Biochemist: A glutamate sits in a target loop, beside strands bearing hydrophobic side chains. How does our antibody Fv meet this site on the molybdopterin synthase sulfur carrier subunit from an unclassified Spirochaetota bacterium?

Target: MKITIKTFASLRDAAGFDEKEIIVPEGITIDEVVRRLSVSFEGLAARKGSLLYAVNEEYARPDTVLAEGDILAMFPPVSGG

Starting Fv: VH: QVQLVQSGAEVKKPGSSVKVSCKASGGSLDNLIISWVRQAPGQGLEWMGSIVITSGTANYAQKFQGRVTITADESTSTAYMELSSLRSEDTAVYYCARRQDFQFSHWGQGTLVTVSS VL: DIQMTQSPSSVSASVGDRVTITCRASQGVNGLLNWYQQKPGKAPKLLIYAASTLYSGVPSRFSGSGSGTDFTLTISSLQPEDFATYYCQQSWRGVTFGQGTKVEIK

In silico complex, binder last:
Amino acid sequence: MKITIKTFASLRDAAGFDEKEIIVPEGITIDEVVRRLSVSFEGLAARKGSLLYAVNEEYARPDTVLAEGDILAMFPPVSGG
Amino acid sequence: QVQLVQSGAEVKKPGSSVKVSCKASGGSLDNLIISWVRQAPGQGLEWMGSIVITSGTANYAQKFQGRVTITADESTSTAYMELSSLRSEDTAVYYCARRQDFQFSHWGQGTLVTVSS
Amino acid sequence: DIQMTQSPSSVSASVGDRVTITCRASQGVNGLLNWYQQKPGKAPKLLIYAASTLYSGVPSRFSGSGSGTDFTLTISSLQPEDFATYYCQQSWRGVTFGQGTKVEIK
Repeated sequence: MKITIKTFASLRDAAGFDEKEIIVPEGITIDEVVRRLSVSFEGLAARKGSLLYAVNEEYARPDTVLAEGDILAMFPPVSGG
Repeated sequence: QVQLVQSGAEVKKPGSSVKVSCKASGGSLDNLIISWVRQAPGQGLEWMGSIVITSGTANYAQKFQGRVTITADESTSTAYMELSSLRSEDTAVYYCARRQDFQFSHWGQGTLVTVSS
Repeated sequence: DIQMTQSPSSVSASVGDRVTITCRASQGVNGLLNWYQQKPGKAPKLLIYAASTLYSGVPSRFSGSGSGTDFTLTISSLQPEDFATYYCQQSWRGVTFGQGTKVEIK
């Protein structure tokens, strides 16, 4: 299935991309998508345990299952507040 | 550029329901997410819920859970908001807006719904 | 769940004045804080997104700042066309708007 990854804030520079379409197995979780991306993108690998996520504009936990056409937004960790 | 056009104003009696449409056209309609936001006279903005057009998956604000139903017709890029068991305090302008990158840059013209006996 | 509180509820100011509006969230919003302008009878208009980024076509006299739970919209030199109501809005967990701040020009 095809999904879109978007990086936000300082994660765009760290990841080396703003937006990327990828093909993944059906039933994949955010955790596994991030794990796969970390193989190709060292900036993500260094931060993967602390990232925050949203799916289709709604906050999502790492164990969230993705569907065809979903947009996965990725953010650096909260600095405060 | 995306344009959102809403159905016309409605006058309703208490206890009835209303269904407002929002048609998206122009620009890129990929990953279209439509939100509904209402504004009672002299009051602020209140988010009601959103729908992902392609999947038909809707999310609702807790306040409206059980009274609002948001649906979509992907073939026409149209979202619908139905509010049931109408009361006088539901008198408001109902907006649709495209939710993209965590913001609302494109809004419909608004639909006035008046609930009076 | 996230409550958004704006201050002040209204402000009366002269053309050329600096106007500051604050917005406080009941919990962190991960920088996903937007500002809108609304004139009577019209849909809201996006001014600032991601706390501080100016939306395309918006005059540079508008600026946003803040992080965590405390955010500010500033109009550096108030113009006659800035008479409106201003709303903050968080997009981190659902969507919540502040109650609005009405800017009246003397």

Structural biologist: That glutamate is E57, numbering each chain sequentially and marking antibody residues heavy or light. Heavy R99, D101 and F102 in CDR-H3 all hydrogen-bond to it, while light L32 and W92 rest against target F75. All structures and binding changes here are computed, not measured.

Biochemist: What happens with heavy I33F and light L32I?

Structural biologist: Predicted binding is reduced. Heavy 33, in CDR-H1, still meets N56 and E57, and light 32, in CDR-L1, still meets F75. Heavy D101 even gains contact with F8, and light G94 a backbone hydrogen bond to E58, so the contacts don't explain the decline.

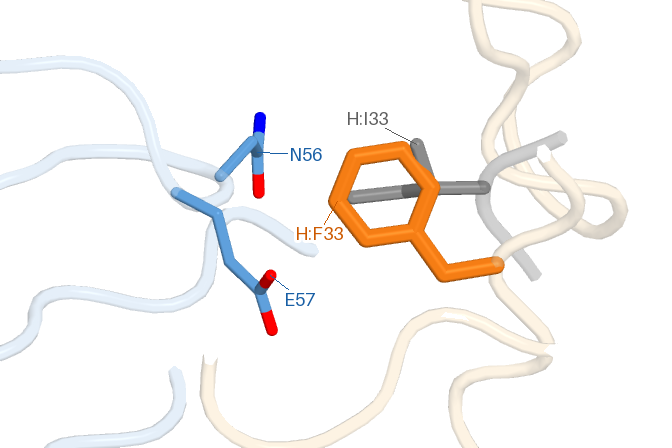
Heavy I33F beside N56 and E57, with the old side chain gray, the new orange and target residues blue. Only one of the repeated predictions is pictured each time, with dashes for its possible hydrogen bonds; the text goes by what most predictions agree on, which may be fewer bonds.

Biochemist: And heavy N59E, in CDR-H2?

Structural biologist: Predicted binding is much weaker. The asparagine lies against E58, whereas this candidate has no reliable placement. Repulsion between neighboring carboxylates is a plausible cause.

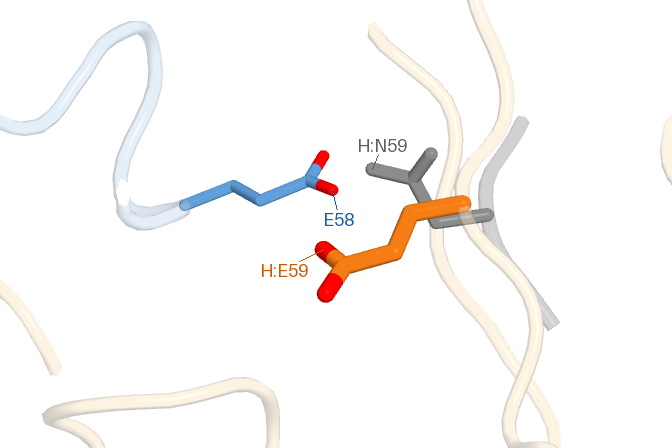
Heavy N59E with target E58.

Biochemist: What about light W92S, in CDR-L3?

Structural biologist: It is expected to reduce affinity sharply. The tryptophan covers L52, Y59 and F75, and without it the binding arrangement is uncertain. Serine is probably too small and polar to cover that patch.

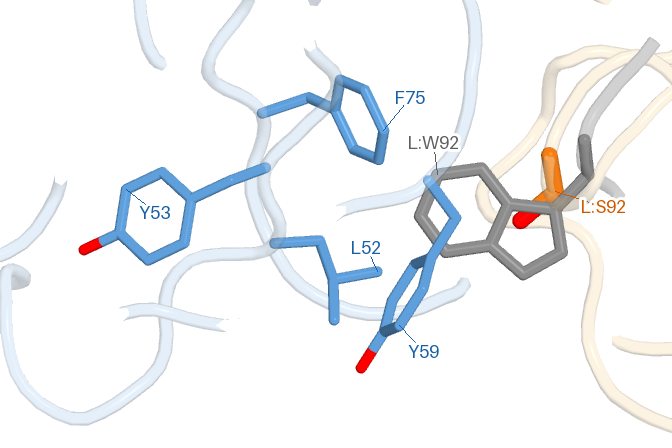
Light W92S with target L52, Y53, Y59 and F75.

Biochemist: How do light G28D and N30S fare?

Structural biologist: Predicted binding is weaker. Light 28 goes from no stable contact to touching V78. Light N30 grazes L52, F75, P76 and V78, while serine brushes only V78. Both replacements may suit this nonpolar surface poorly.

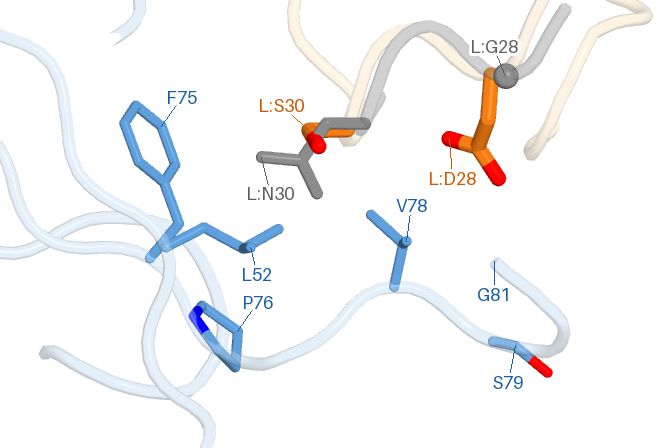
Light G28D and N30S near target L52, F75, P76 and V78.

Biochemist: Heavy N59K with heavy R99V?

Structural biologist: Predicted binding is greatly reduced. Heavy N59 touches E58, and heavy R99 hydrogen-bonds to the E57 backbone and forms a salt bridge with E58. Valine's side chain can do neither, but the candidate docks too uncertainly to judge either replacement.

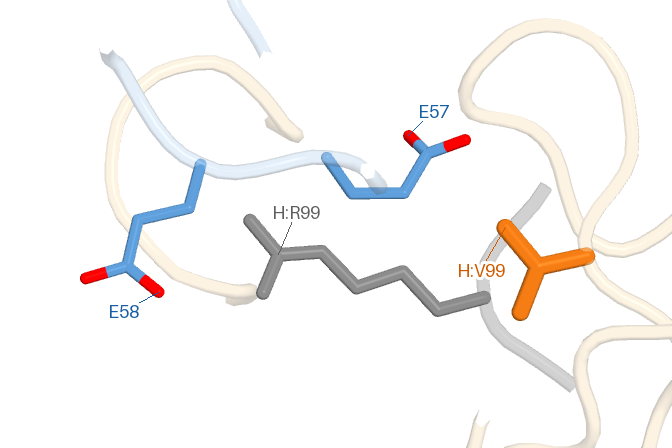
Heavy R99V with target E57 and E58.

Biochemist: Heavy S55K with heavy R99K?

Structural biologist: Predicted binding is improved, and this becomes the current lead. Heavy S55, in CDR-H2, has no lasting contact, whereas lysine reaches the E68 backbone and forms a salt bridge with D70. Heavy K99 preserves the arginine's interactions. Heavy N59 gains a hydrogen bond to E58, and heavy V52 leaves N56. The added charge pair plausibly helps, though it isn't isolated.

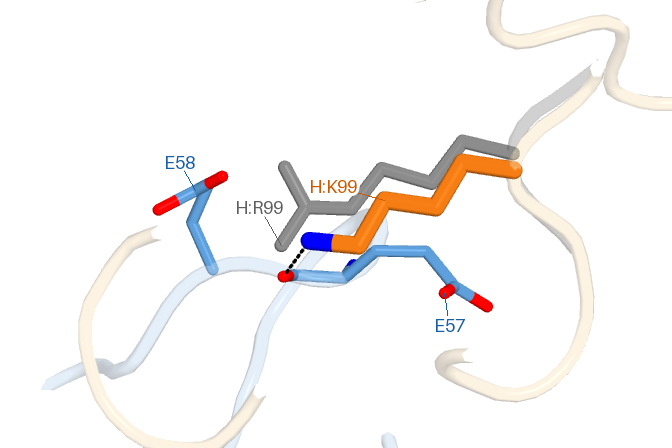
Heavy R99K with target E57 and E58.

Biochemist: What does heavy I33S do to that lead?

Structural biologist: Predicted binding becomes far weaker. Isoleucine touches N56 and E57, serine only E57, and a new hydrogen bond from heavy S50 to E58 doesn't compensate. The position seems to need some nonpolar bulk.

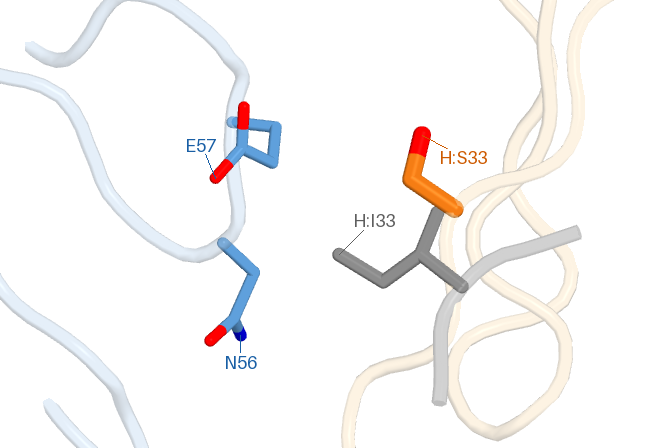
Heavy I33S with target N56 and E57.

Biochemist: And heavy D101Y with F102K?

Structural biologist: The pair is expected to reduce affinity severely. Heavy D101 forms a salt bridge with K6, and heavy F102 nestles among F8, A54, E57, A73 and F75. No dependable complex emerges for the candidate. Losing the charge pair or putting lysine into a hydrophobic pocket could each be responsible.

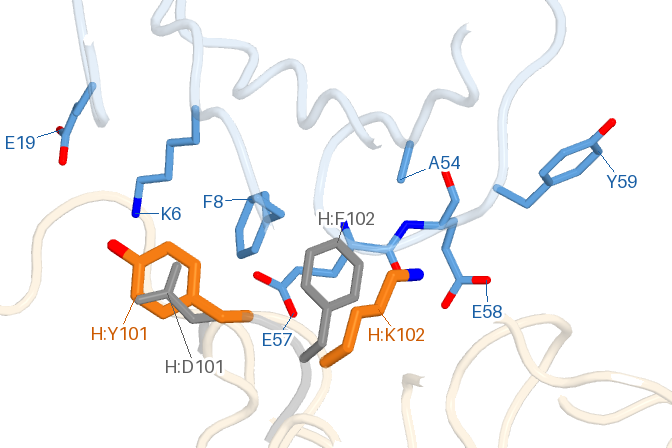
Heavy D101Y and F102K, overlaid on the earlier design's pose, near target K6, F8, A54 and E57.

Biochemist: What about two tyrosines, heavy I33Y and N59Y?

Structural biologist: Predicted binding is much reduced. The original residues flank the loop from N56 to E58, with heavy N59 hydrogen-bonding to E58. Two rings may crowd that loop, although the candidate's position is too doubtful to tell.

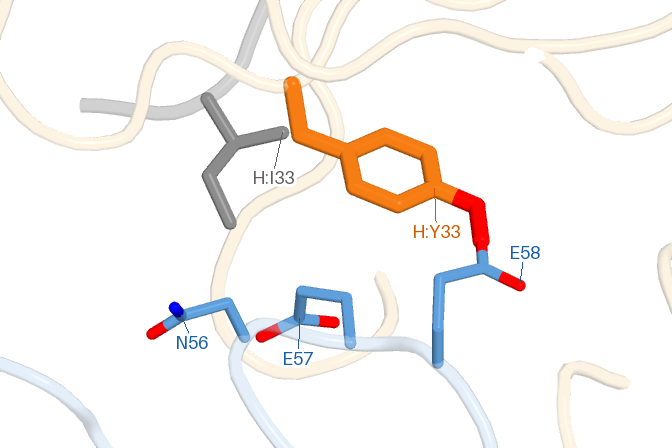
Heavy I33Y with target N56, E57 and E58.

Biochemist: Heavy K55Y with F102Y?

Structural biologist: Predicted binding is far weaker, with no trustworthy docking. One replacement removes the charge that pairs with D70, and the other adds a hydroxyl to the ring lying against F8, A73 and F75. Either could be costly.

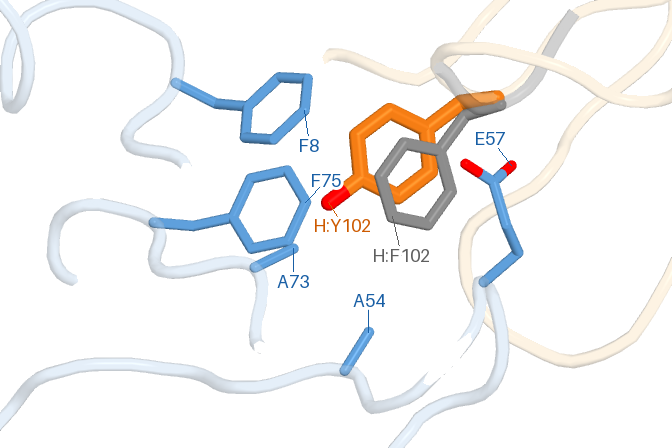
Heavy F102Y, overlaid on the earlier design's pose, with target F8, A54, E57, A73 and F75.

Biochemist: How about heavy N31Y, in CDR-H1?

Structural biologist: It is expected to reduce affinity. Asparagine and tyrosine both lean on I71, so the larger ring gains no partner. The contacts give no clear reason for the loss.

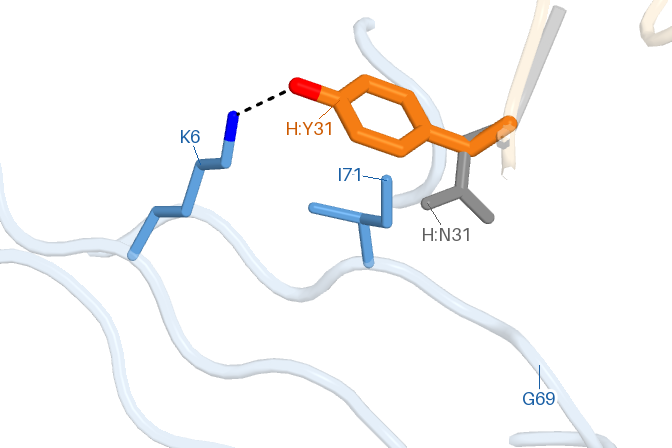
Heavy N31Y with target K6, G69 and I71.

Biochemist: Light R93K with G94R?

Structural biologist: Predicted binding is stronger, so both join the current lead. Light 93 stays against target Y59. Light 94 goes from grazing E58 to bonding with it through the backbone, while heavy K99 loses its E58 salt bridge. Extra positive charge may suit this acidic loop, but neither replacement can take the credit alone.

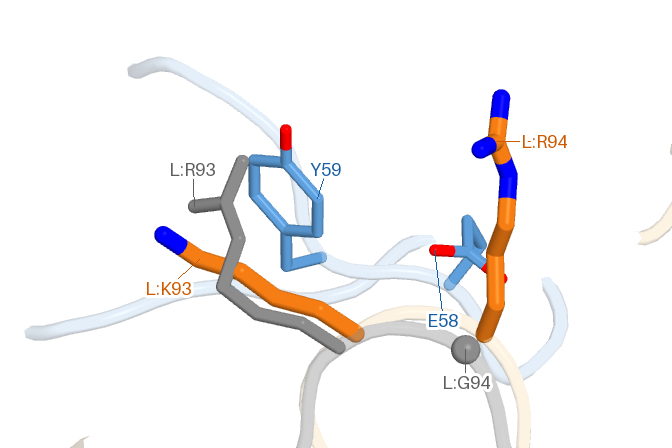
Light R93K and G94R with target E58 and Y59.

Biochemist: Heavy N31L with Q103S?

Structural biologist: Predicted binding is reduced. Leucine keeps the I71 contact and adds N56, while heavy 103 only skims E57 before and after. Together with the tyrosine result, this hints that heavy 31 prefers a compact polar residue.

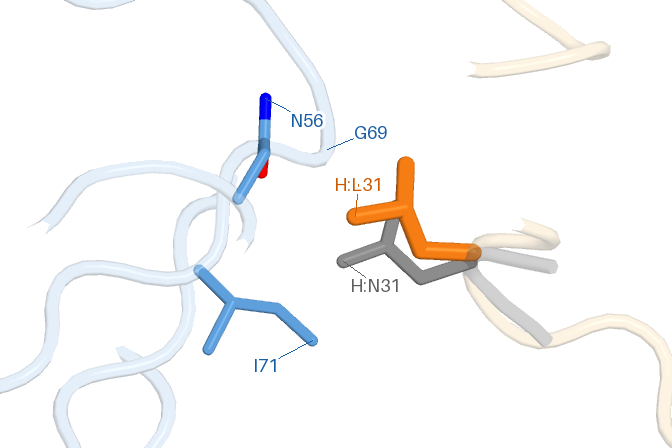
Heavy N31L with target N56, G69 and I71.

Biochemist: Heavy N59K with light N30F?

Structural biologist: Predicted binding is weaker. Phenylalanine presses against L52 and V78, which light N30 only brushes. However, heavy K59 merely touches E58 where asparagine hydrogen-bonds to it. That lost bond may outweigh the extra packing; an opposite charge doesn't guarantee a salt bridge.

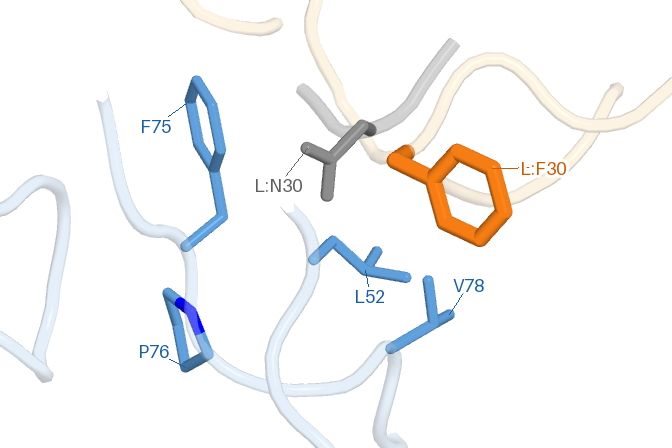
Light N30F with target L52, F75, P76 and V78.

Biochemist: And heavy Q100H, in CDR-H3?

Structural biologist: It is expected to enhance affinity, and the current lead takes it on. Glutamine grazes E57, and histidine grazes both E57 and K6. Such faint contacts hardly explain the gain, though an effect on loop shape is possible.

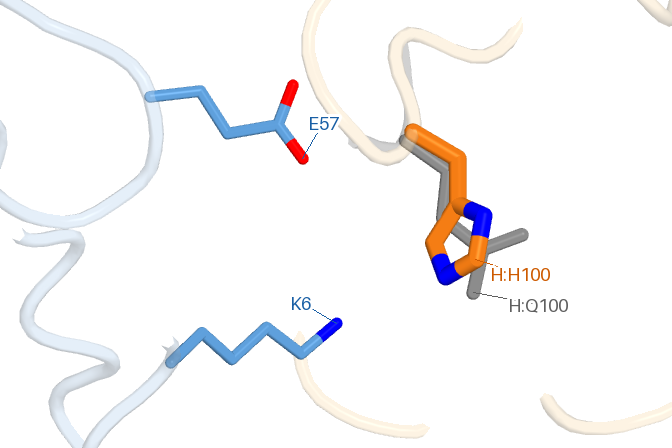
Heavy Q100H with target K6 and E57.

Biochemist: What about heavy I33V with D101E?

Structural biologist: Predicted binding is sharply reduced. Valine keeps E57 but loses N56, and heavy K55 loses packing against D70. Glutamate retains the K6 salt bridge and the backbone bond to E57, so the size of the drop isn't evident from the contacts.

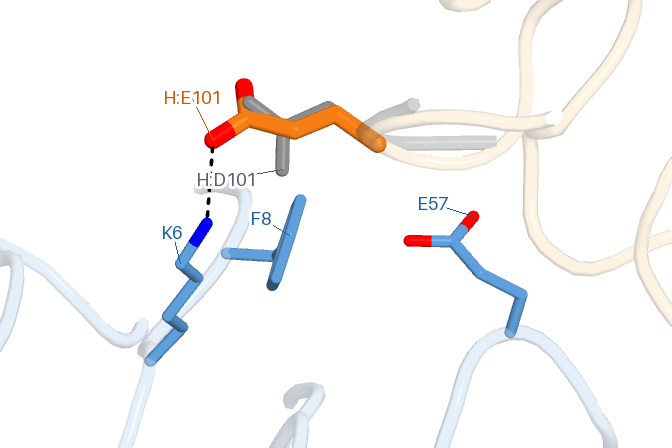
Heavy D101E with target K6, F8 and E57.

Biochemist: And heavy I33V with light N30I?

Structural biologist: Predicted binding is improved, making this the current lead. The same N56 and D70 packing disappears, but light 30, touching F75 in the previous lead, now covers L52 too. Isoleucine plausibly suits that hydrophobic patch. Since both candidates share the valine, the comparison casts suspicion on heavy D101E, without showing that valine itself helps.

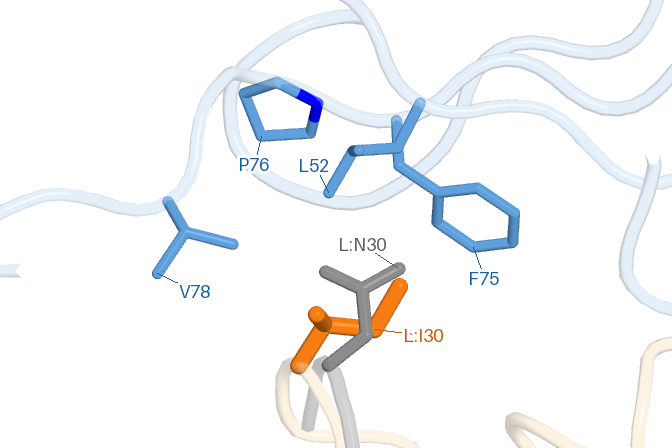
Light N30I with target L52, F75, P76 and V78.

Biochemist: Heavy K55G with K99N?

Structural biologist: Predicted binding is far weaker. Glycine gives up the E68 hydrogen bond and D70 salt bridge, while asparagine touches E57 without bonding to its backbone. Both replacements remove reach and positive charge facing acidic loops, which probably explains the loss.

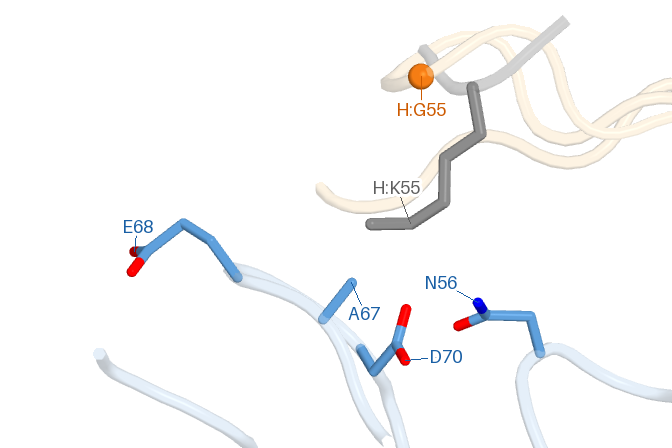
Heavy K55G with target N56, A67, E68 and D70.

Biochemist: Which design comes out best overall?

Structural biologist: The one carrying heavy I33V, S55K, R99K and Q100H with light N30I, R93K and G94R. Its predicted binding is much stronger than the starting design's, and its interface is modelled with confidence.

Final Fv: VH: QVQLVQSGAEVKKPGSSVKVSCKASGGSLDNLVISWVRQAPGQGLEWMGSIVITKGTANYAQKFQGRVTITADESTSTAYMELSSLRSEDTAVYYCARKHDFQFSHWGQGTLVTVSS VL: DIQMTQSPSSVSASVGDRVTITCRASQGVIGLLNWYQQKPGKAPKLLIYAASTLYSGVPSRFSGSGSGTDFTLTISSLQPEDFATYYCQQSWKRVTFGQGTKVEIK

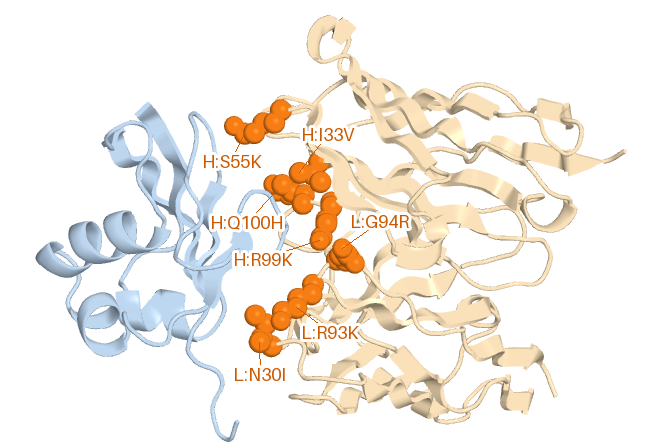
The final complex, with the target pale blue, the binder pale orange and side chains that differ from the start as orange spheres.

Biochemist: So what does this target want from a binder?

Structural biologist: The predictions favor hydrophobic cover for the strands: phenylalanine at heavy 102 against F8, A54, A73 and F75, and tryptophan at light 92 over L52, Y53, Y59 and F75, supported by light I30 and L32.

Around that, they favor well-placed polar groups: lysine at heavy 55 for E68 and D70, a long basic residue at heavy 99 for the E57 backbone, aspartate at heavy 101 for K6, and asparagines at heavy 31 and 59 for N56 and E58. Isoleucine or valine fits heavy 33, histidine suits heavy 100, and light K93 and R94 do well as a pair.

They disfavor an acid at heavy 59, serine at heavy 33 or light 92, and tyrosine at heavy 31. Rings at heavy 33, polar replacements at heavy 102 and shorter side chains at heavy 55 or 99 also look risky, though that evidence comes from paired replacements.